Student: What surface of the bacterial chaperone OsmY does this antibody Fv cover? Here are the sequences, each numbered sequentially along its chain.

Target: DISVKTEKGTVILSGFVGSQAQAEHAVAVAGKVEGVKTVSDKLHVKDEANQSIKSYAGDTATTSELKAKLLADDIVPSRNVKVETTDGVVQLSGEVKTQAQSERAESIAKAIDGVKSVKNDLVVN

Starting design: VH: QVQLQQPGAELVKPGASVKMSCKASGYTYTLYWDTWVKQRPGQGLEWIGDIYSVRRTTNYNEKFKSKATLTVDTSSSTAYMQLRSLTSEDSAVYYCARRPIIISDSEPFKEYWGQGTSVTVSS VL: DIVLTQSPVSLAVSLGQRATISCRASESLDVLGLQELYWYQQKPGQAPKLLIYRASNLESGIPARFSGSGSRTDFTLTIHPVEADDVATYYCQQTSDYPFTFGGGTKLEIK

Modelled complex:
């Protein structure tokens, strides 16, 4: 579950991997690609590698509810915020303009029923 | 205690070439770019180019592409720059710098600089 | 080439006060939400010293009285409080597109 974004020699690796060794390998491979100037490592290690059908359905509902609440919020620029949920762990990524917006998005995520924890990887521009 | 060591001064004649080194001592990064910068007396900084430690890929400022050649010897952790066809306009201090490719929240970012090589082209 | 315009060219600031240095880019320096703008301090006879990377991140070992802000084309280096050791020339550098370029520099003096 790795998301890769590239532009002008910059690579951002984000998402969840099954082990620290997998994270280190992905970063090293990206760093050796021709033309890469920078690898920004935003990977997180999952506690569990398995995902059941029930867990996936719950994660989808959590993601949908969080996106709806962010869209309704007047402070957080929801179009710039990416939401992914795995086993009740919410990852927020993307860009906001202020630290207050980042903290608000995290607070909204923590209030969602079924959220075990929030990994806030939002970048403040 | 990482240091980038550069020779302090080079006095050379017009039309000659000079090759200067930038040697890392102490622990440094596995994946990095070495960058070269020119500064004439009393003037600002000019980016010459950089070289990737692993693939030895180079990127040059077009202004310097016919003047400078960048190489690296990774076994000795030493970068080199050769300047050719020297003129008085090449009299300057030349700095090297080393920057990591991988940036992570768990490790401090650190860029290392040499103290520069002063090149004097005397006619 | 991306042109970086620094202002002012020089400034004099009393000890303990705030110094503000501007860097304006001719094109956006945003790459995937990362602002590819660096701030350097250079004292006479010394190599440049990195203060701030990617617009707002303080390099290891640099005092917290240095800070950076801005995005896209407009960036600011702030020094507060200014100390005698801060007498230097300050440069911005962009690394969003080749060739990498520096601003013309801003000389800081103590009043």
């Amino acid at each position: 579950d790795i998301s890769v974004k590239t532009e002008k020699g910059t690579v951002i690796l984000s998402g969840f991997v099954g082990s620290q060794a997998q994270a280190e390998h992905a970063v090293a491979v990206a760093g050796k690609v021709e033309g890469v100037k920078t690898v920004s490592d935003k990977l997180h290690v999952k506690d569990e590698a398995n995902q059941s059908i029930k867990s996936y359905a719950g994660d989808t509902a959590t993601t949908s509810e969080l996106k709806a609440k962010l869209l309704a919020d007047d402070i957080v620029p929801s179009r710039n915020v990416k939401v992914e949920t795995t086993d009740g762990v919410v990852q927020l990524s993307g860009e906001v303009k202020t630290q207050a917006q980042s903290e608000r998005a995290e607070s909204i995520a923590k209030a969602i029923d079924g959220v075990k924890s929030v990994k806030n990887d939002l970048v403040v521009n | 205690q990482v240091q980038l060591q550069q020779p302090g001064a080079e006095l050379v004649k017009p039309g000659a070439s000079v090759k200067m080194s930038c040697k890392a001592s102490g622990y440094t990064y596995t994946l990095y770019w070495d960058t070269w910068v020119k500064q004439r007396p009393g003037q600002g900084l000019e980016w010459i180019g950089d070289i990737y430690s692993v693939r030895r890929t180079t990127n040059y400022n077009e202004k310097f592409k016919s003047k400078a050649t960048l190489t690296v010897d990774t076994s000795s952790s030493t970068a080199y720059m050769q300047l050719r066809s020297l003129t008085s306009e090449d009299s300057a201090v030349y700095y090297c710098a080393r920057r990591p490719i991988i940036i992570s929240d768990s490790e401090p970012f650190k860029e290392y600089w040499g103290q520069g090589t002063s090149v004097t082209v005397s006619s | 080439d991306i042109v970086l315009t620094q202002s002012p060219v020089s400034l004099a600031v009393s000890l303990g006060q705030r110094a503000t240095i501007s860097c304006r880019a001719s094109e956006s320096l945003d790459v995937l939400g990362l602002q590819e703008l660096y701030w350097y301090q250079q004292k006479p006879g010394q190599a440049p010293k990195l203060l701030i990377y990617r617009a707002s991140n303080l390099e290891s070992g640099i005092p917290a009285r240095f800070s950076g802000s801005g995005s896209r084309t407009d960036f600011t280096l702030t020094i507060h409080p200014v100390e005698a050791d801060d007498v230097a020339t300050y440069y911005c550098q962009q690394t969003s597109d080749y060739p990498f370029t520096f601003g013309g520099g801003t000389k800081l003096e103590i009043k």

Tutor: The heavy chain covers a helix around Gly31, the loop holding Lys37, and a strand where its CDR-H3 pairs backbone to backbone with Val39 and Asp41. The light chain covers Lys5 to Ile12 and also reaches Lys37. All structures and binding effects here are computed, not measured. Each candidate is compared with the reference, the best design so far.

Student: What does heavy-chain R55K do? Arg55 hydrogen-bonds to the backbone of target Lys32 and rests against Glu34.

Tutor: It is predicted to strengthen binding greatly and becomes the reference. Lys55 keeps the hydrogen bond but leaves Glu34, while heavy-chain Ile101 gains contacts with target Gly31, Val36 and Thr38. The slimmer cationic tip may let the neighboring loops settle better.

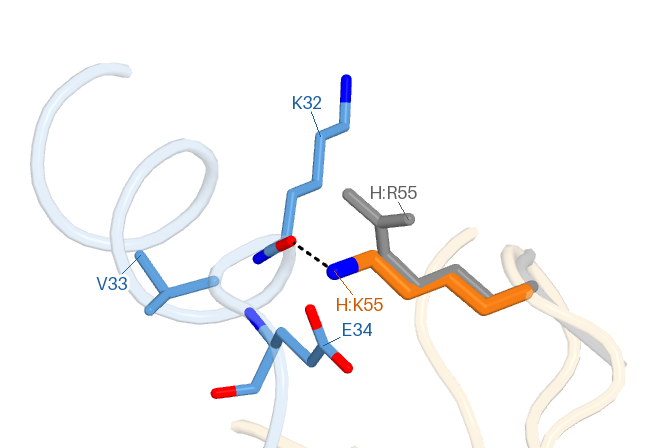
Heavy-chain R55K near target Lys32 and Glu34, with the old side chain gray, the new one orange and target residues blue. These views use one predicted model apiece and draw its polar contacts as dashes; only those that persist from model to model count as bonds in the text.

Student: And heavy-chain I103T? Ile103 pairs its backbone with target Val39 and Asp41.

Tutor: That is a predicted loss. The pairing survives, but the pose shifts, and heavy-chain Ser104 and Asp105 lose hydrogen bonds to Asp41. Threonine keeps the branching that suits a strand, but may be too small or polar to hold this loop in place.

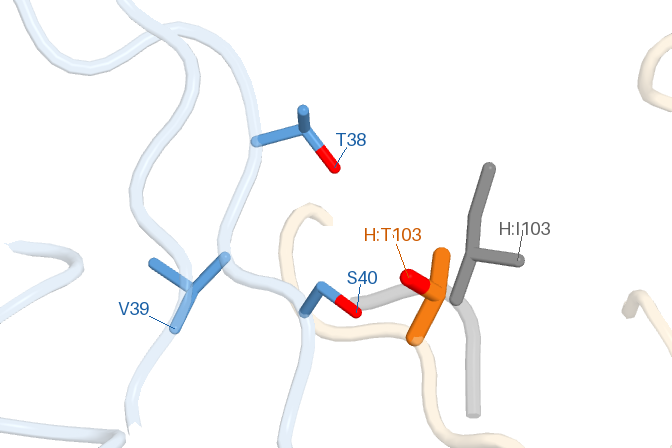
Heavy-chain I103T beside target Thr38, Val39 and Ser40.

Student: Heavy-chain Ser106 has no steady contact with the target. How does S106F fare?

Tutor: It is predicted to stabilize the complex, so it joins Lys55 in the reference. Phe106 lies against target Lys42, Leu43 and His44. The broad ring probably covers surface that serine cannot reach.

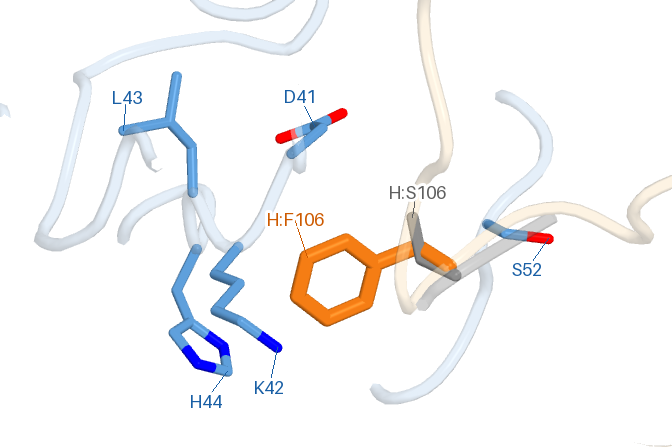
Heavy-chain S106F with target Asp41, Lys42, Leu43 and His44.

Student: What about heavy-chain I103Y, where isoleucine pairs with target Val39 and Asp41?

Tutor: This candidate is expected to be a much weaker binder. Tyr103 keeps the pairing, but hydrogen bonds from heavy-chain Ser104 to target Asp41 and light-chain Arg54 to target Ser40 disappear. The bulky ring may disturb its neighbors.

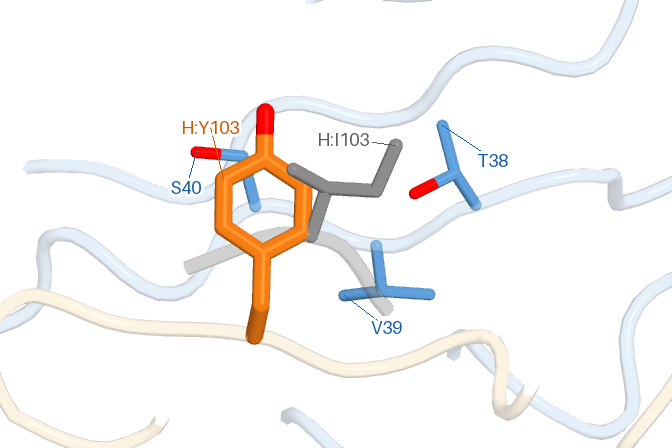
Heavy-chain I103Y beside target Thr38, Val39 and Ser40.

Student: And heavy-chain I103L, at that same strand pairing?

Tutor: It is predicted to destabilize the complex severely. Leu103 stays paired and touches target Ser40, but the pose moves, and heavy-chain Ile101 and Ser104 lose hydrogen bonds to Thr38 and Asp41. Leucine is just as hydrophobic but branches farther from the backbone, so shape seems to matter.

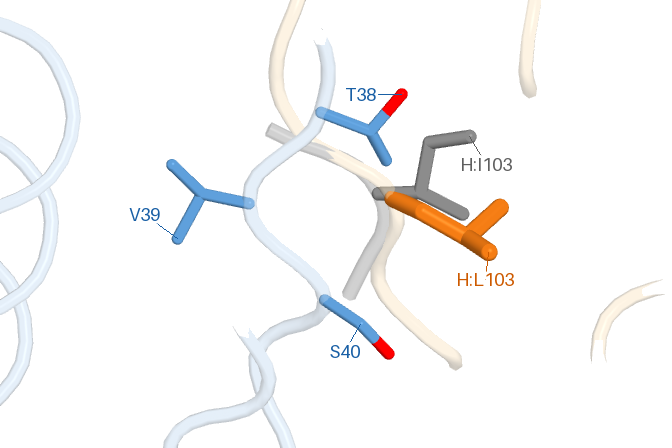
Heavy-chain I103L with target Thr38, Val39 and Ser40.

Student: Light-chain Leu32 nestles against target Lys5, Thr6, Glu7, Thr10 and Ile12, and its backbone hydrogen-bonds to Glu7. What happens with L32F?

Tutor: The mutation is predicted to weaken binding. Phe32 loses both the Thr10 contact and the hydrogen bond. A rigid ring probably fits less snugly than an aliphatic side chain.

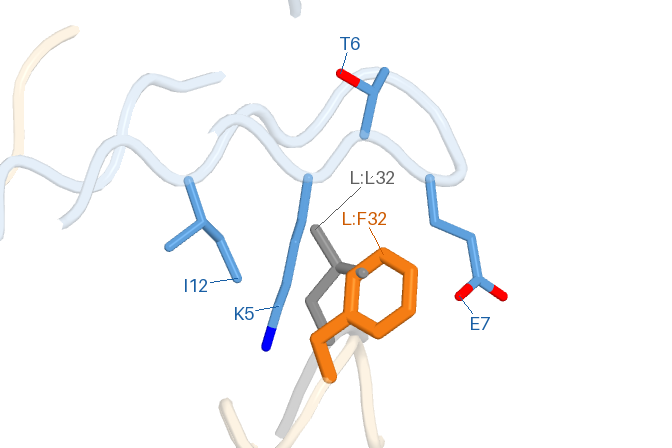
Light-chain L32F with target Lys5, Thr6, Glu7 and Ile12.

Student: Next door, light-chain Val31 touches target Glu7 and Thr10. What does V31K do?

Tutor: It is predicted to be neutral, and the reference stands. Lys31 keeps those contacts and reaches Lys8, but forms no salt bridge with Glu7. The position seems to tolerate a longer, charged side chain without rewarding it.

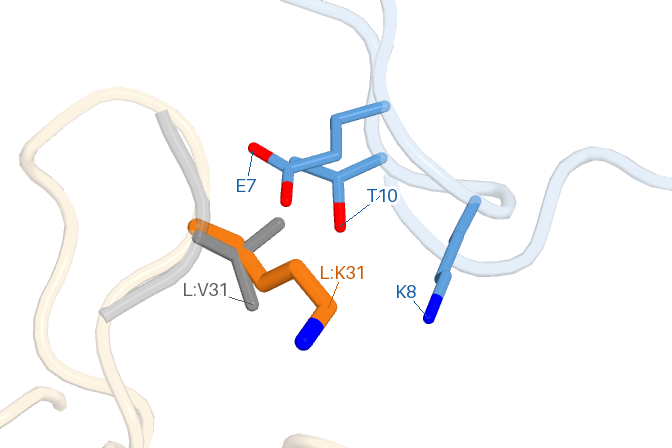
Light-chain V31K near target Glu7, Lys8 and Thr10.

Student: Light-chain Glu36 only grazes target Thr10 and Thr38. How about E36M?

Tutor: That is a large predicted loss, and the candidate cannot be placed reliably on the target, so its contacts are uncertain. Such light contact does not explain the result. The carboxylate might support the antibody's own loops or suit the nearby polar surface.

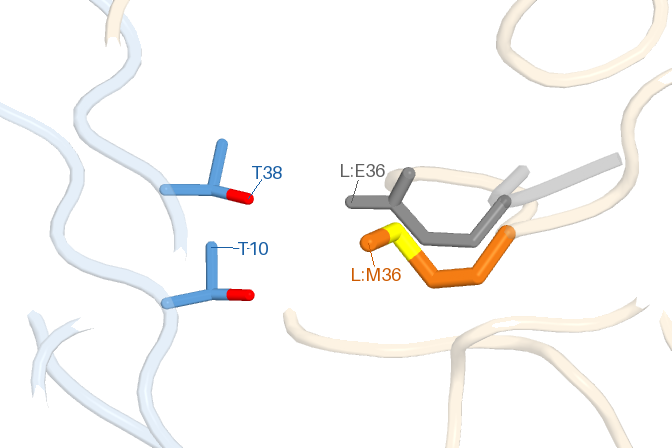
Light-chain E36M with target Thr10 and Thr38.

Student: Heavy-chain Phe106 lies on target Lys42, Leu43 and His44. What does F106M give?

Tutor: An expected weaker binder. Met106 leaves that patch and merely brushes the target from Val76 to Arg79. A flexible chain apparently cannot stand in for the flat ring.

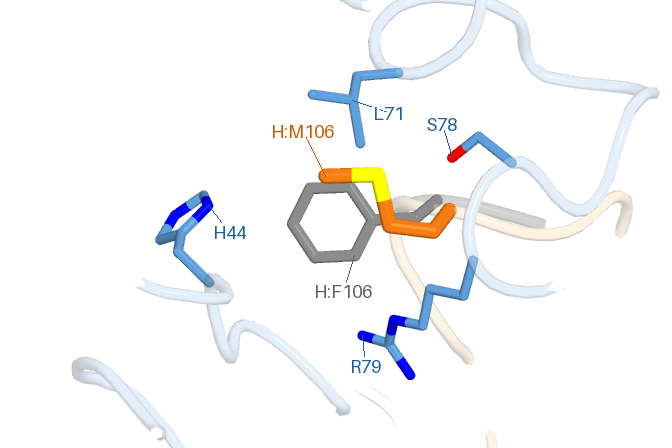
Heavy-chain F106M with target His44, Leu71, Ser78 and Arg79.

Student: And heavy-chain F106L, replacing the ring on that same patch?

Tutor: It is predicted to be deleterious, so Phe106 stays. Leu106 finds no lasting contact, the pose shifts, and heavy-chain Asp105 loses its backbone bond to target Asp41. Taken with methionine, this suggests that hydrophobicity alone is not enough.

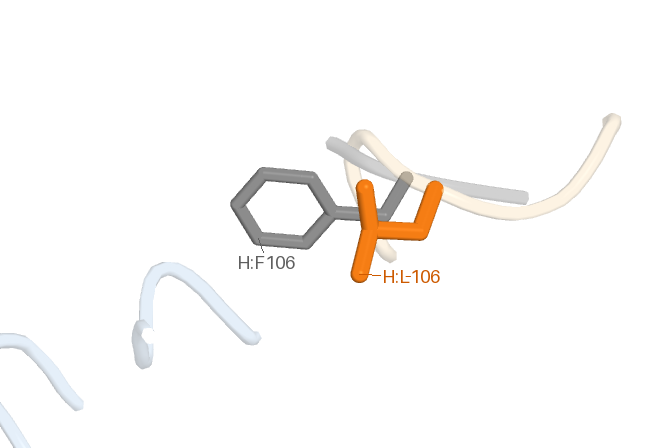
Heavy-chain F106L, with no target residue close enough to be drawn.

Student: Heavy-chain Tyr52 hydrogen-bonds to the backbone of target Gly31. What about Y52H?

Tutor: It is a predicted gain, and His52 enters the reference. Histidine keeps the bond, and heavy-chain Leu31 now touches Gly31, while heavy-chain Ile101 loses contact with Gly31, Val36 and Lys37. A shorter hydrogen-bond donor may sit better against the helix, though this trade of contacts does not clearly explain the gain.

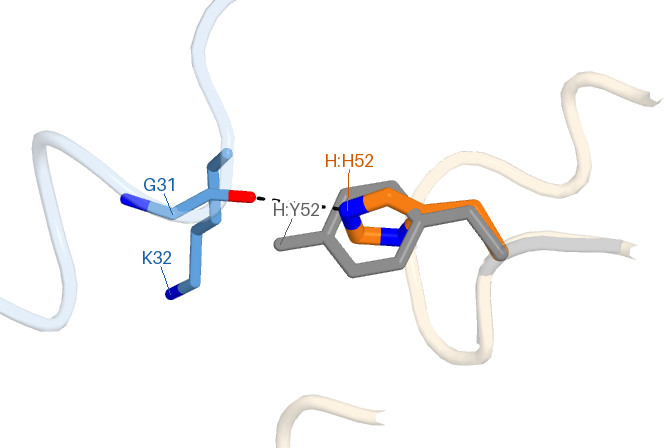
Heavy-chain Y52H near target Gly31 and Lys32.

Student: With His52 present, how does heavy-chain I103Y fare? Ile103 still pairs with target Val39 and Asp41.

Tutor: It is predicted to weaken binding here too. Tyr103 keeps the pairing and touches Thr38, and some contacts appear elsewhere, but heavy-chain Ile101 loses its hydrogen bond to Thr38. As with every replacement of Ile103, heavy-chain Ser104 loses its bond to Asp41, suggesting that isoleucine positions its neighbors.

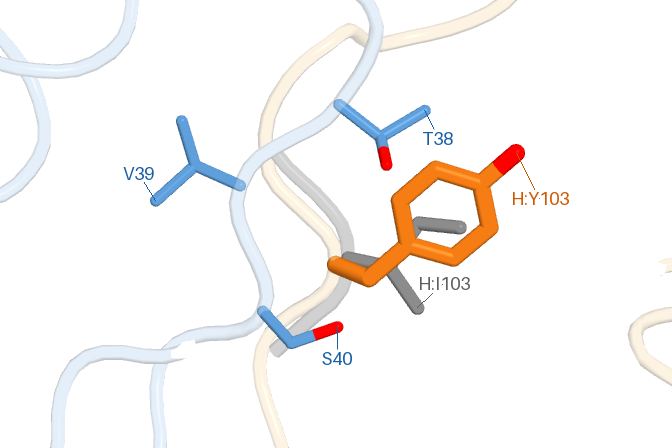
Heavy-chain I103Y beside target Thr38, Val39 and Ser40.

Student: Heavy-chain Trp33 leans on target Lys37 and hydrogen-bonds to its backbone. What follows from W33A?

Tutor: The mutation is predicted to destabilize the complex. Ala33 makes no steady contact, and heavy-chain Phe106 loses touch with target Asp41. The likely cost is the indole, which offers both a broad face and a hydrogen-bond donor.

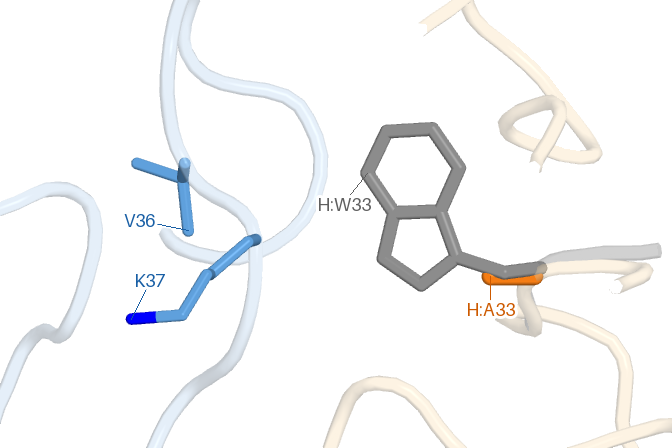
Heavy-chain W33A near target Val36 and Lys37.

Student: Light-chain Phe100 also rests against target Lys37. What does F100E do?

Tutor: Predicted binding is essentially unchanged, so the reference keeps Phe100. Glu100 forms a salt bridge with Lys37. The charge pair may only repay the lost ring contact and the cost of taking both charges away from water.

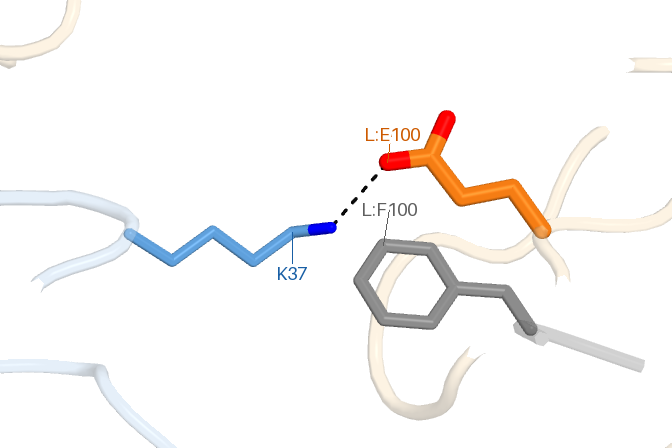
Light-chain F100E with target Lys37.

Student: And light-chain L32I? Leu32 still covers target Lys5, Thr6, Glu7, Thr10 and Ile12 and bonds to Glu7.

Tutor: It is predicted to be neutral, and Leu32 stays. Ile32 preserves all those interactions, and light-chain Glu36 gains a hydrogen bond to target Thr10. Either aliphatic shape seems to fit where phenylalanine fits less well.

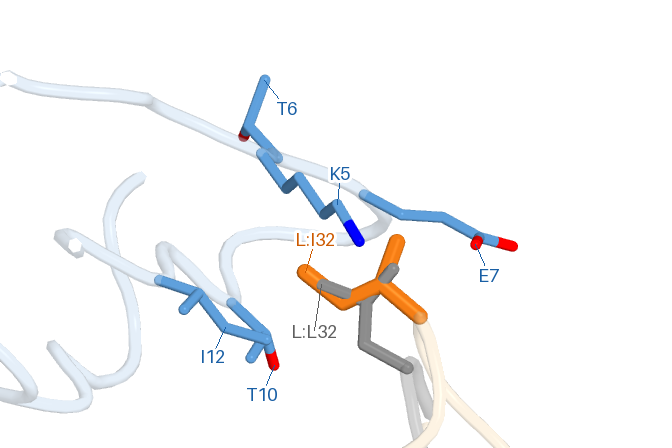
Light-chain L32I with target Lys5, Thr6, Glu7, Thr10 and Ile12.

Student: Which design comes out best overall?

Tutor: The one carrying heavy-chain R55K, S106F and Y52H. It is expected to be a much stronger binder than the starting design, and its interface is modelled with confidence.

Final design: VH: QVQLQQPGAELVKPGASVKMSCKASGYTYTLYWDTWVKQRPGQGLEWIGDIHSVKRTTNYNEKFKSKATLTVDTSSSTAYMQLRSLTSEDSAVYYCARRPIIISDFEPFKEYWGQGTSVTVSS VL: DIVLTQSPVSLAVSLGQRATISCRASESLDVLGLQELYWYQQKPGQAPKLLIYRASNLESGIPARFSGSGSRTDFTLTIHPVEADDVATYYCQQTSDYPFTFGGGTKLEIK

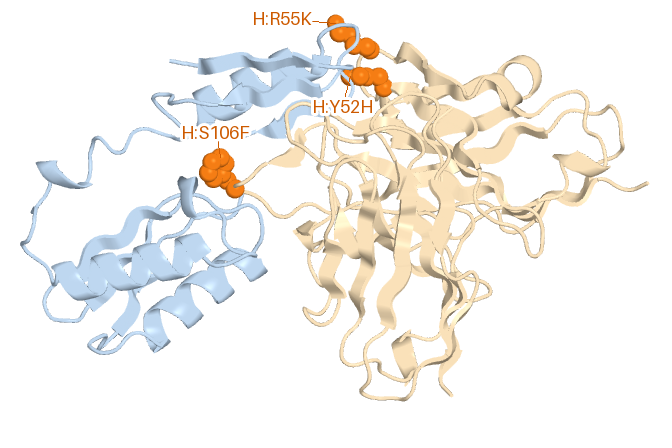
The whole final complex, with the target pale blue, the binder pale orange and side chains that differ from the start as orange spheres.

Student: So what does this target want from a binder?

Tutor: The predictions favor a CDR-H3 paired along target Val39 to Asp41, with isoleucine at heavy-chain 103 and an aromatic ring at heavy-chain 106 covering target Lys42 to His44. At the helix around Gly31 and Lys32, they favor histidine at heavy-chain 52 and lysine at heavy-chain 55 over the bulkier originals. Target Lys37 is well served by heavy-chain Trp33, with either phenylalanine or glutamate at light-chain 100. The patch around target Glu7 and Ile12 suits leucine or isoleucine at light-chain 32, while light-chain 31 accepts valine or lysine.

They disfavor threonine, leucine or tyrosine at heavy-chain 103, methionine or leucine at heavy-chain 106, alanine at heavy-chain 33 and phenylalanine at light-chain 32. They also argue against replacing light-chain Glu36 with methionine, however little it touches the target.